# Tracing side-chain changes in a minibinder against NEURL4

The target, from human Neuralized-like protein 4 (NEURL4): TLEFLENHGKNILLSNGNRTATRVASYNQGIVVINQPLVPQLLVQVRIDFLNRQWTSSLVLGVITCAPERLNFPASACALKRAAWLLRGRGVFHNGLKICEKFGPNLDTCPEGTILGLRLDSSGGLHLHVNGVDQGVAVPDVPQPCHALVDLYGQCEQVTIVNP

The starting design, an 83-residue helical minibinder: SKEEELFEYAEDFAKLALELLEKGDYEWAAEYYLLAAEYALEAGNPELAFEYARKAIELAKKSGNEELLKEAEELLEKIKEEL

Here is the predicted structure of the unmutated complex.
């Protein structure tokens, strides 16, 4: 069963059988990781439950390839300088550095109710899905094993894992 | 060397911060300048760290994110101890 790991950012409260993550303070310290690695037939989906528009930036979505159970998470995903590929706004980032200026829709504008999905294809390419629609390959060859990551940053205060 | 790697990371983060600033993304630009400052300080260059932290403070103010501003000001005070 897909759940968020108990190892998470300091401002996160897990609920709903560890399938719902809520950032309960500030704008950061909101990194959560899915408990199972991505495999080609697995689509990991989260629904944006609550947004607070007082901030201008929103969630970061991505993958990490290091073992997440005991990882010491930084305050924000942008500080992950090892083994991370992130989608933020329209950009794609690898280990803190931008590798693609524009991919897919702008995550900062996704409304409440948006369902965001991640999966690997058979070639190791990382795909983003938005409301069930495949946006294509964000990262062409992600090392495995990797885990899906969400940073409940800024606007994003709650997400819930949902079945495809 | 280790110090050279840390300095290169600081420069890379500062470059990304500038790109974000040019697009008007003050909140993330400030975040990247704070990372640049931390790496510059660890690399043994507190003068450069100070400059990056000052930029982060300015951008945090423009962003309206008071918690980020608090974090940036705290880092600047830490850097001053090494100047």
């Amino acid at each position: 069963t897909l759940e968020f790991l108990e190892n998470h950012g300091k401002n996160i409260l897990l609920s709903n059988g560890n399938r719902t993550a809520t950032r309960v303070a500030s704008y950061n310290q909101g990194i959560v990781v899915i408990n199972q690695p991505l495999v080609p037939q697995l689509l990991v989906q989260v629904r944006i439950d609550f947004l607070n528009r007082q901030w201008t930036s929103s969630l970061v979505l991505g993958v990490i390839t290091c073992a997440p159970e005991r990882l010491n998470f930084p305050a924000s995903a942008c500080a992950l300088k090892r083994a991370a590929w992130l989608l933020r706004g329209r950009g794609v980032f690898h280990n803190g550095l931008k590798i693609c200026e524009k991919f897919g829709p702008n995550l900062d504008t996704c409304p409440e109710g948006t369902i965001l999905g991640l999966r690997l294809d058979s070639s190791g390419g990382l795909h983003l899905h938005v409301n069930g629609v495949d946006q294509g390959v964000a990262v062409p060859d992600v090392p495995q094993p990797c885990h899906a990551l969400v940073d409940l940053y800024g606007q994003c205060e709650q997400v819930t894992i949902v079945n495809p | 060397s280790k110090e050279e790697e840390l300095f290169e990371y600081a420069e890379d983060f500062a470059k990304l911060a500038l790109e974000l600033l040019e697009k008007g993304d003050y909140e993330w630009a400030a975040e990247y300048y704070l990372l640049a400052a931390e790496y510059a300080l660890e690399a043994g260059n507190p003068e450069l760290a100070f400059e990056y932290a000052r930029k982060a403070i300015e951008l945090a103010k423009k962003s309206g994110n008071e918690e980020l501003l608090k974090e940036a000001e705290e880092l600047l005070e830490k850097i001053k101890e090494e100047l």

The target site combined aromatic loop residues (Tyr27, Trp55, Tyr153), other nonpolar side chains (Cys78, Ala79, Phe93, Leu97) and positive charges (Lys81, Arg88, Lys98). All structures and outcomes here were computed, not measured. Each variant was made from the best design so far, the incumbent, initially a design with no reliably predicted placement on the target.

## 1. Positions 28 and 31

Changing tryptophan 28 to leucine and glutamate 31 to tyrosine was flagged as probably loosening binding. Neither design could be placed reliably, so contacts could not explain the effect of these second-helix changes.

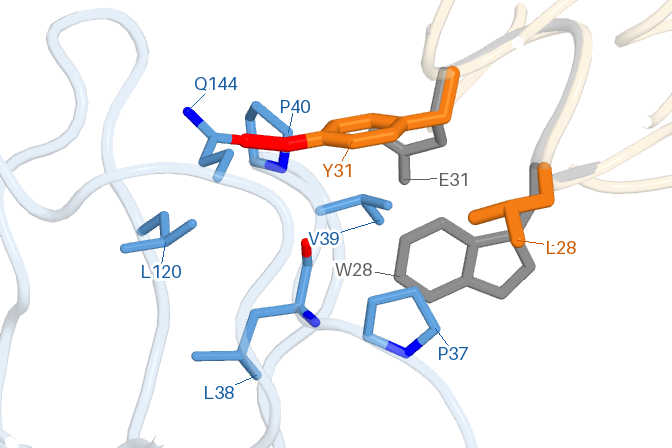
Tryptophan 28 to leucine and glutamate 31 to tyrosine near target Pro37, Val39 and Gln144, with the old binder overlaid on the new pose (old side chains gray, new orange, target blue). Each close-up shows one of several predicted models, with close polar atoms joined by dashes; the description keeps to bonds found in a majority of the models.

## 2. Positions 12, 27 and 70

After changing aspartate 12 to glutamate, glutamate 27 to leucine and lysine 70 to glutamate, the binder was predicted to bind less tightly. Its placement stayed uncertain, and no single change could be blamed.

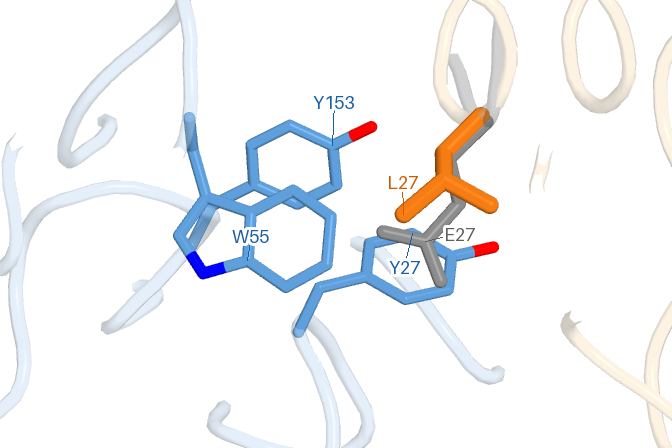
Glutamate 27 to leucine, overlaid in the new pose near target Tyr27, Trp55 and Tyr153.

## 3. Positions 28, 32 and 68

Modelling tryptophan 28 to tyrosine, tyrosine 32 to isoleucine and leucine 68 to isoleucine indicated impaired binding. Again, there was no dependable interface to interpret.

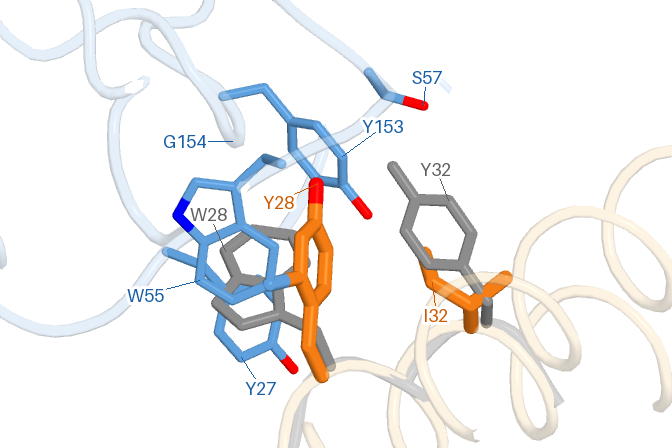
Tryptophan 28 to tyrosine and tyrosine 32 to isoleucine, overlaid in the new pose near target Tyr27, Trp55 and Tyr153.

## 4. Position 9

Tyrosine 9 to glutamate gave a complex predicted to be looser than the incumbent's. Trading a ring for a charge in the first helix left the placement unresolved, and the starting design stayed.

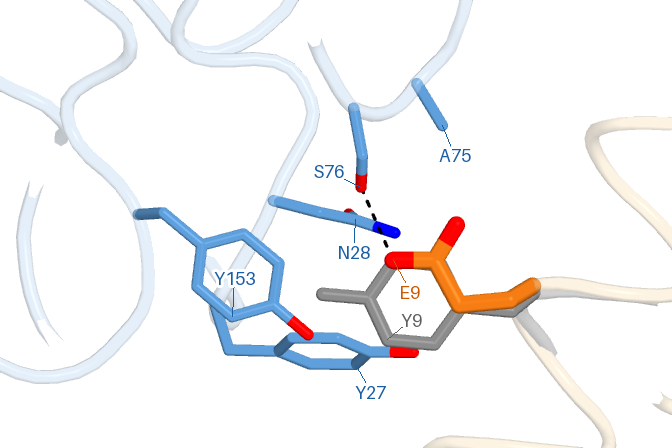
Tyrosine 9 to glutamate, overlaid in the new pose near target Tyr27, Asn28 and Ser76.

## 5. Positions 27 and 28

Following glutamate 27 to leucine and tryptophan 28 to tyrosine, the binder was expected to bind far more tightly. A defined interface emerged: binder Leu27 rested against target Tyr27 and Trp55, while binder Tyr28 met target Ser57, Cys78, Arg88 and Tyr153.

Leucine plausibly suited the aromatic patch better than a charged side chain, and tyrosine may have fitted its partly polar surroundings better than bulkier tryptophan. Each had appeared with other changes without benefit, in variants 2 and 3, so neither earned the credit alone. Both were carried forward.

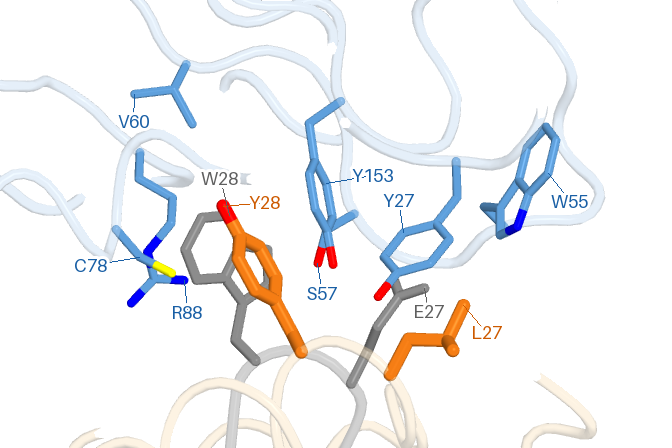
Glutamate 27 to leucine and tryptophan 28 to tyrosine, with target Tyr27, Trp55, Arg88 and Tyr153.

## 6. Positions 9 and 27

For tyrosine 9 to glutamate with leucine 27 to methionine, modelled binding was greatly impaired. Binder Tyr9 had lain against target Leu97, and binder Leu27 against the aromatic patch. With both replaced, the binder had no trustworthy placement, and variant 5 remained the incumbent.

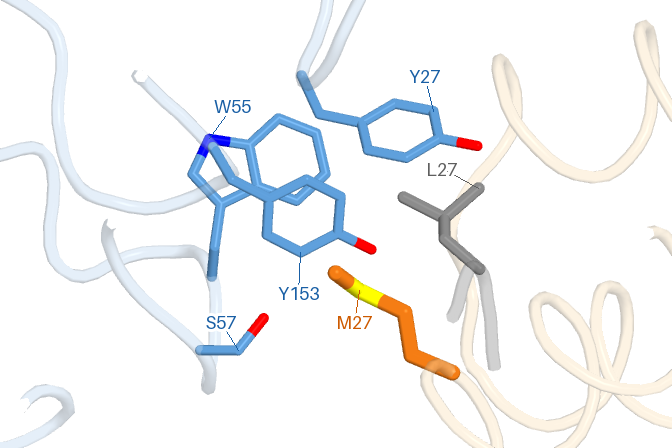
Leucine 27 to methionine, with target Tyr27, Trp55, Ser57 and Tyr153.

## 7. Position 9

Tyrosine 9 to glutamate alone was flagged as probably binding far more loosely than the incumbent. The ring that had touched target Leu97 was gone, and the whole placement became uncertain. Lost packing or added negative charge may have been costly in this particular sequence. The change was dropped.

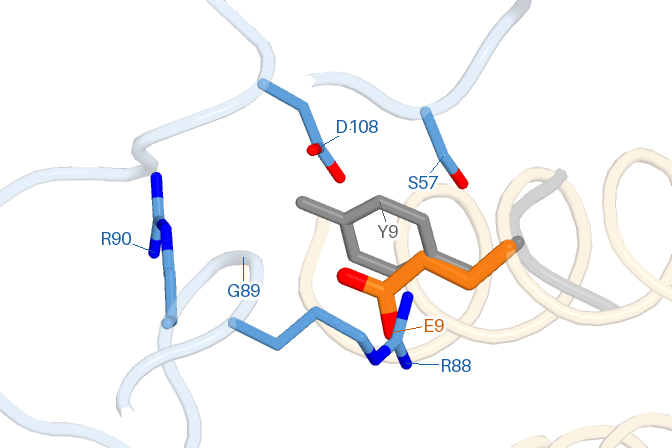
Tyrosine 9 to glutamate, overlaid in the new pose near target Arg88, Arg90 and Asp108.

## 8. Position 27

After leucine 27 to methionine alone, the binder was predicted to hold the target much less tightly. Methionine kept contact with target Trp55 but exchanged target Tyr27 for Ser57 and Tyr153.

Distant contacts shifted too. Binder Tyr9 and Asp25 lost their packing against target Leu97 and Thr56, respectively, and binder Phe13 moved from target Gly96 to Lys81. Binder Lys23 gained a salt bridge to target Glu101 but approached the target's like-charged Lys98. Branched leucine perhaps seated the helix better than flexible methionine, and it was retained.

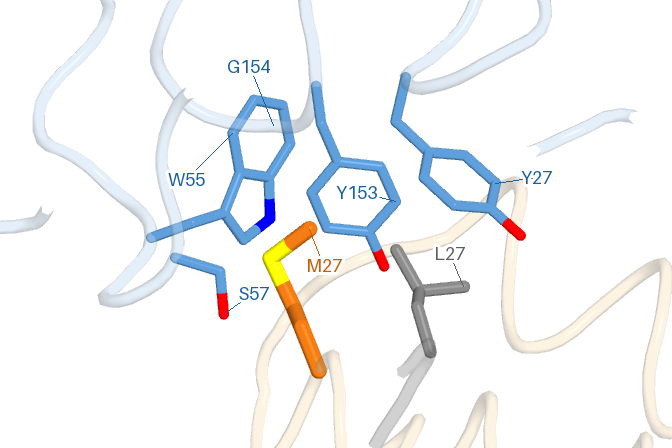
Leucine 27 to methionine, with target Tyr27, Trp55, Tyr153 and Gly154.

## 9. Position 16

Modelling leucine 16 to isoleucine indicated impaired binding. Leucine, in the first helix, had pressed against target Phe93, whereas isoleucine only grazed it and target Arg88, Gly96 and Lys98. Binder Tyr32 also lost its hydrogen bond to target Arg88, and binder Glu38 its salt bridge to target Lys81. These side chains are isomers, so shape probably mattered more than hydrophobicity. Leucine stayed.

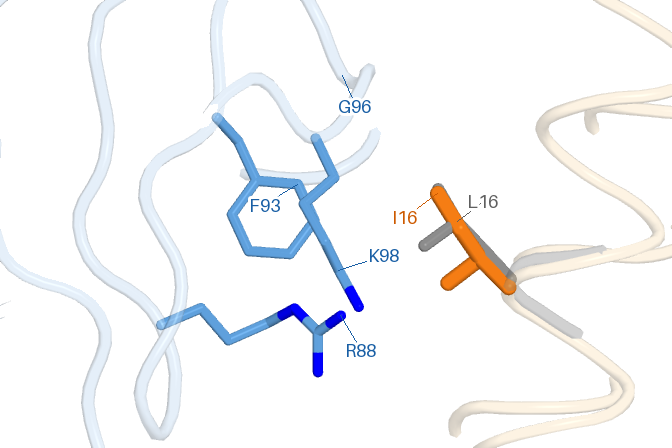
Leucine 16 to isoleucine, with target Arg88, Phe93, Gly96 and Lys98.

## 10. Positions 9 and 39

Tyrosine 9 to glutamate with tyrosine 39 to aspartate gave a complex predicted to be tighter than the incumbent's. Binder Glu9 preserved the packing against target Leu97 and added a salt bridge to target Lys81. Binder Asp39, in the second helix, formed another to that lysine, where tyrosine had merely leaned on it.

Target Lys81 also gained contact with binder Phe13 and lost its bridge to binder Glu38. Binder Glu31 traded a hydrogen bond to target Tyr153 for bonds to target Tyr27 and Asn28.

Only Asp39 distinguished this design from variant 7, so it made the difference when Glu9 was present, perhaps by helping both helices engage the same lysine. It was never tested without Glu9. Both changes were carried forward.

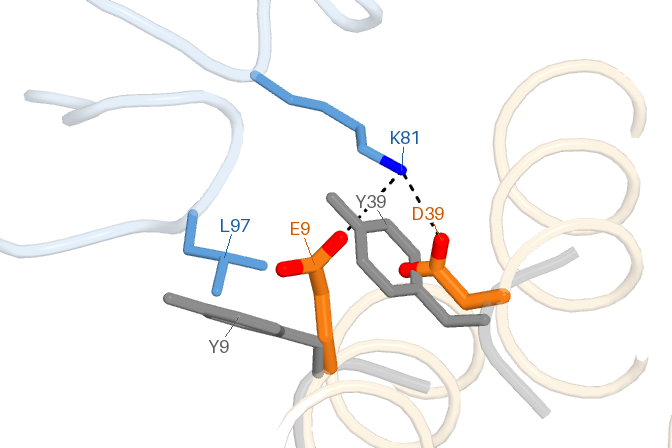
Tyrosine 9 to glutamate and tyrosine 39 to aspartate, with target Lys81 and Leu97.

## 11. Positions 25, 28, 31, 65 and 67

Following aspartate 25 to histidine, tyrosine 28 to methionine, glutamate 31 to leucine, asparagine 65 to glutamine and glutamate 67 to serine, binding was expected to be far weaker. Besides removing the binder's Tyr28 ring, this replaced several polar partners. Binder Asp25 had hydrogen-bonded to target Ser57, and binder Glu31 to target Tyr27, Asn28 and Ser76. Binder Asn65 had touched target Tyr27, and binder Glu67 had paired with target Lys10. No reliable placement remained to show which loss mattered, and the set was discarded.

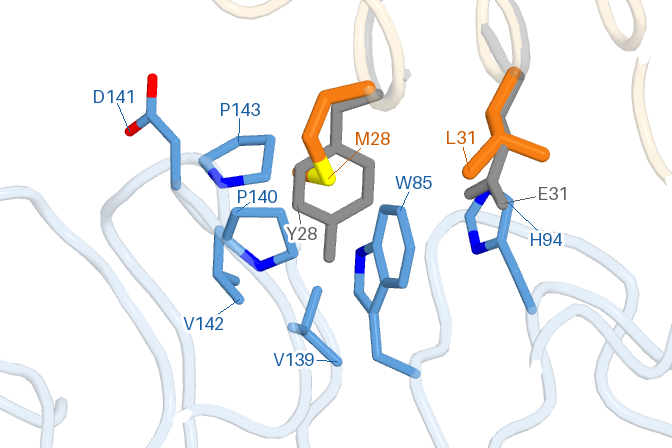
Tyrosine 28 to methionine and glutamate 31 to leucine, overlaid in the new pose near target Trp85, His94 and Pro140.

## 12. Positions 12, 19, 28 and 68

For aspartate 12 to lysine, glutamate 19 to tryptophan, tyrosine 28 to isoleucine and leucine 68 to phenylalanine, modelled binding was greatly impaired. Binder Asp12 and Leu68 had only brushed the target, but binder Glu19 had formed a salt bridge with target Lys98, and binder Tyr28 had packed broadly. Losing those interactions may explain why the placement became uncertain, though neither was isolated. Variant 10 remained the incumbent.

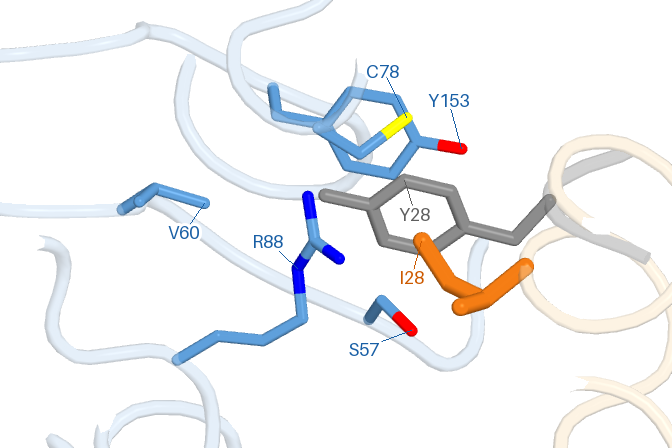
Tyrosine 28 to isoleucine, with target Ser57, Cys78, Arg88 and Tyr153.

## 13. Positions 5, 8, 12, 20 and 70

Together, glutamate 5 to aspartate, glutamate 8 to lysine, aspartate 12 to glutamate, leucine 20 to methionine and lysine 70 to glutamate were flagged as probably tightening binding. Both before and after, binder positions 5, 8 and 70 made no lasting target contact, position 12 skimmed target Leu97, and position 20 skimmed target Ser57 and Arg88. Binder Glu31 regained its hydrogen bond to target Tyr153, but contacts at the changed positions did not explain the gain. All five changes were carried forward.

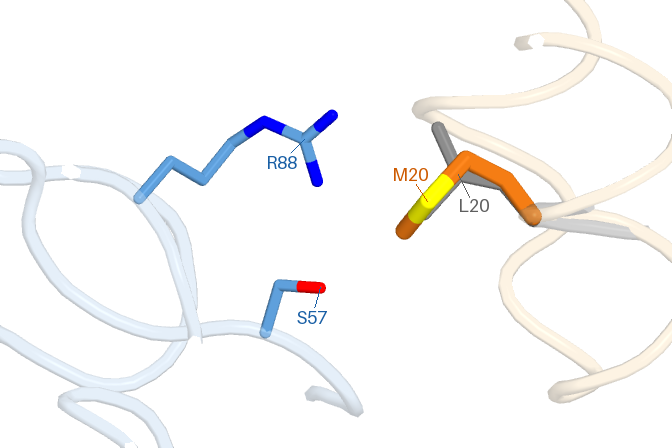
Leucine 20 to methionine, with target Ser57 and Arg88.

## 14. Positions 27, 63 and 68

After leucine 27 to methionine, serine 63 to methionine and leucine 68 to phenylalanine, the binder was predicted to bind less tightly. This time binder Met27 kept both of leucine's partners, target Tyr27 and Trp55. Binder position 63 stayed off the interface, and position 68 lost its faint touch on target Tyr27.

Binder Glu31 lost its packing against target Tyr27 and its hydrogen bond to target Tyr153, while binder Asn65 switched from packing to hydrogen bonding with target Tyr27. Methionine 27 may again have disturbed other contacts, though the accompanying changes could have contributed. None was kept.

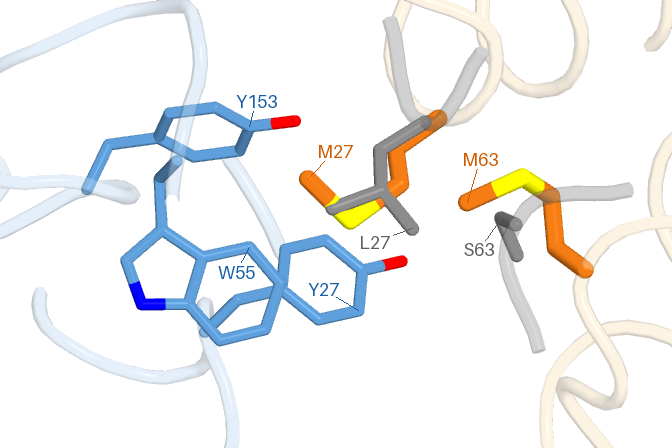
Leucine 27 to methionine and serine 63 to methionine, with target Tyr27, Trp55 and Tyr153.

## What the target wants from a binder

The best design overall was variant 13, with a confidently modelled interface and far better predicted binding than the start: SKEEDLFKEAEEFAKLALEMLEKGDYLYAAEYYLLAAEDALEAGNPELAFEYARKAIELAKKSGNEELLEEAEELLEKIKEEL

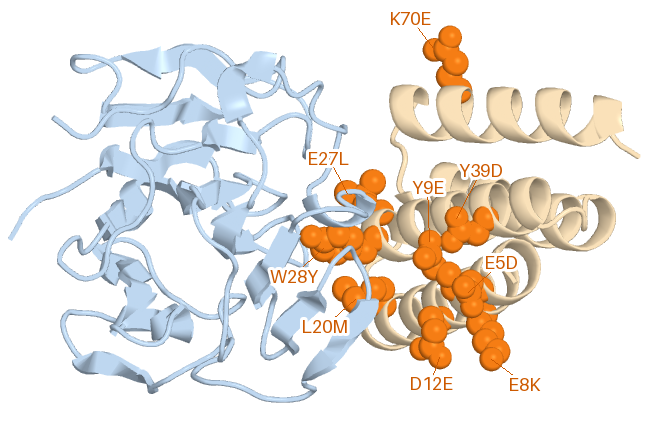
The final complex, with the target pale blue, the binder pale orange and side chains that differ from the start as orange spheres.

The predictions favored a second helix carrying branched, nonpolar Leu27 against target Tyr27 and Trp55, together with aromatic Tyr28 against target Ser57, Cys78, Arg88 and Tyr153. They also favored leucine at binder position 16 against target Phe93, and paired acids at binder positions 9 and 39 around target Lys81.

Other binder residues supported the modelled interface without being tested singly. Phe13 covered target Leu97, Leu35 covered target Cys78 and Ala79, and Glu19 paired with target Lys98. Hydrogen bonds joined binder Asp25 to target Ser57, binder Glu31 to target Ser76 and Tyr153, and binder Tyr32 to target Arg88.

In the binder, the predictions disfavored methionine at 27, isoleucine at 16, glutamate at 9 without aspartate at 39, and combinations that removed the Tyr28 ring along with acidic interface residues.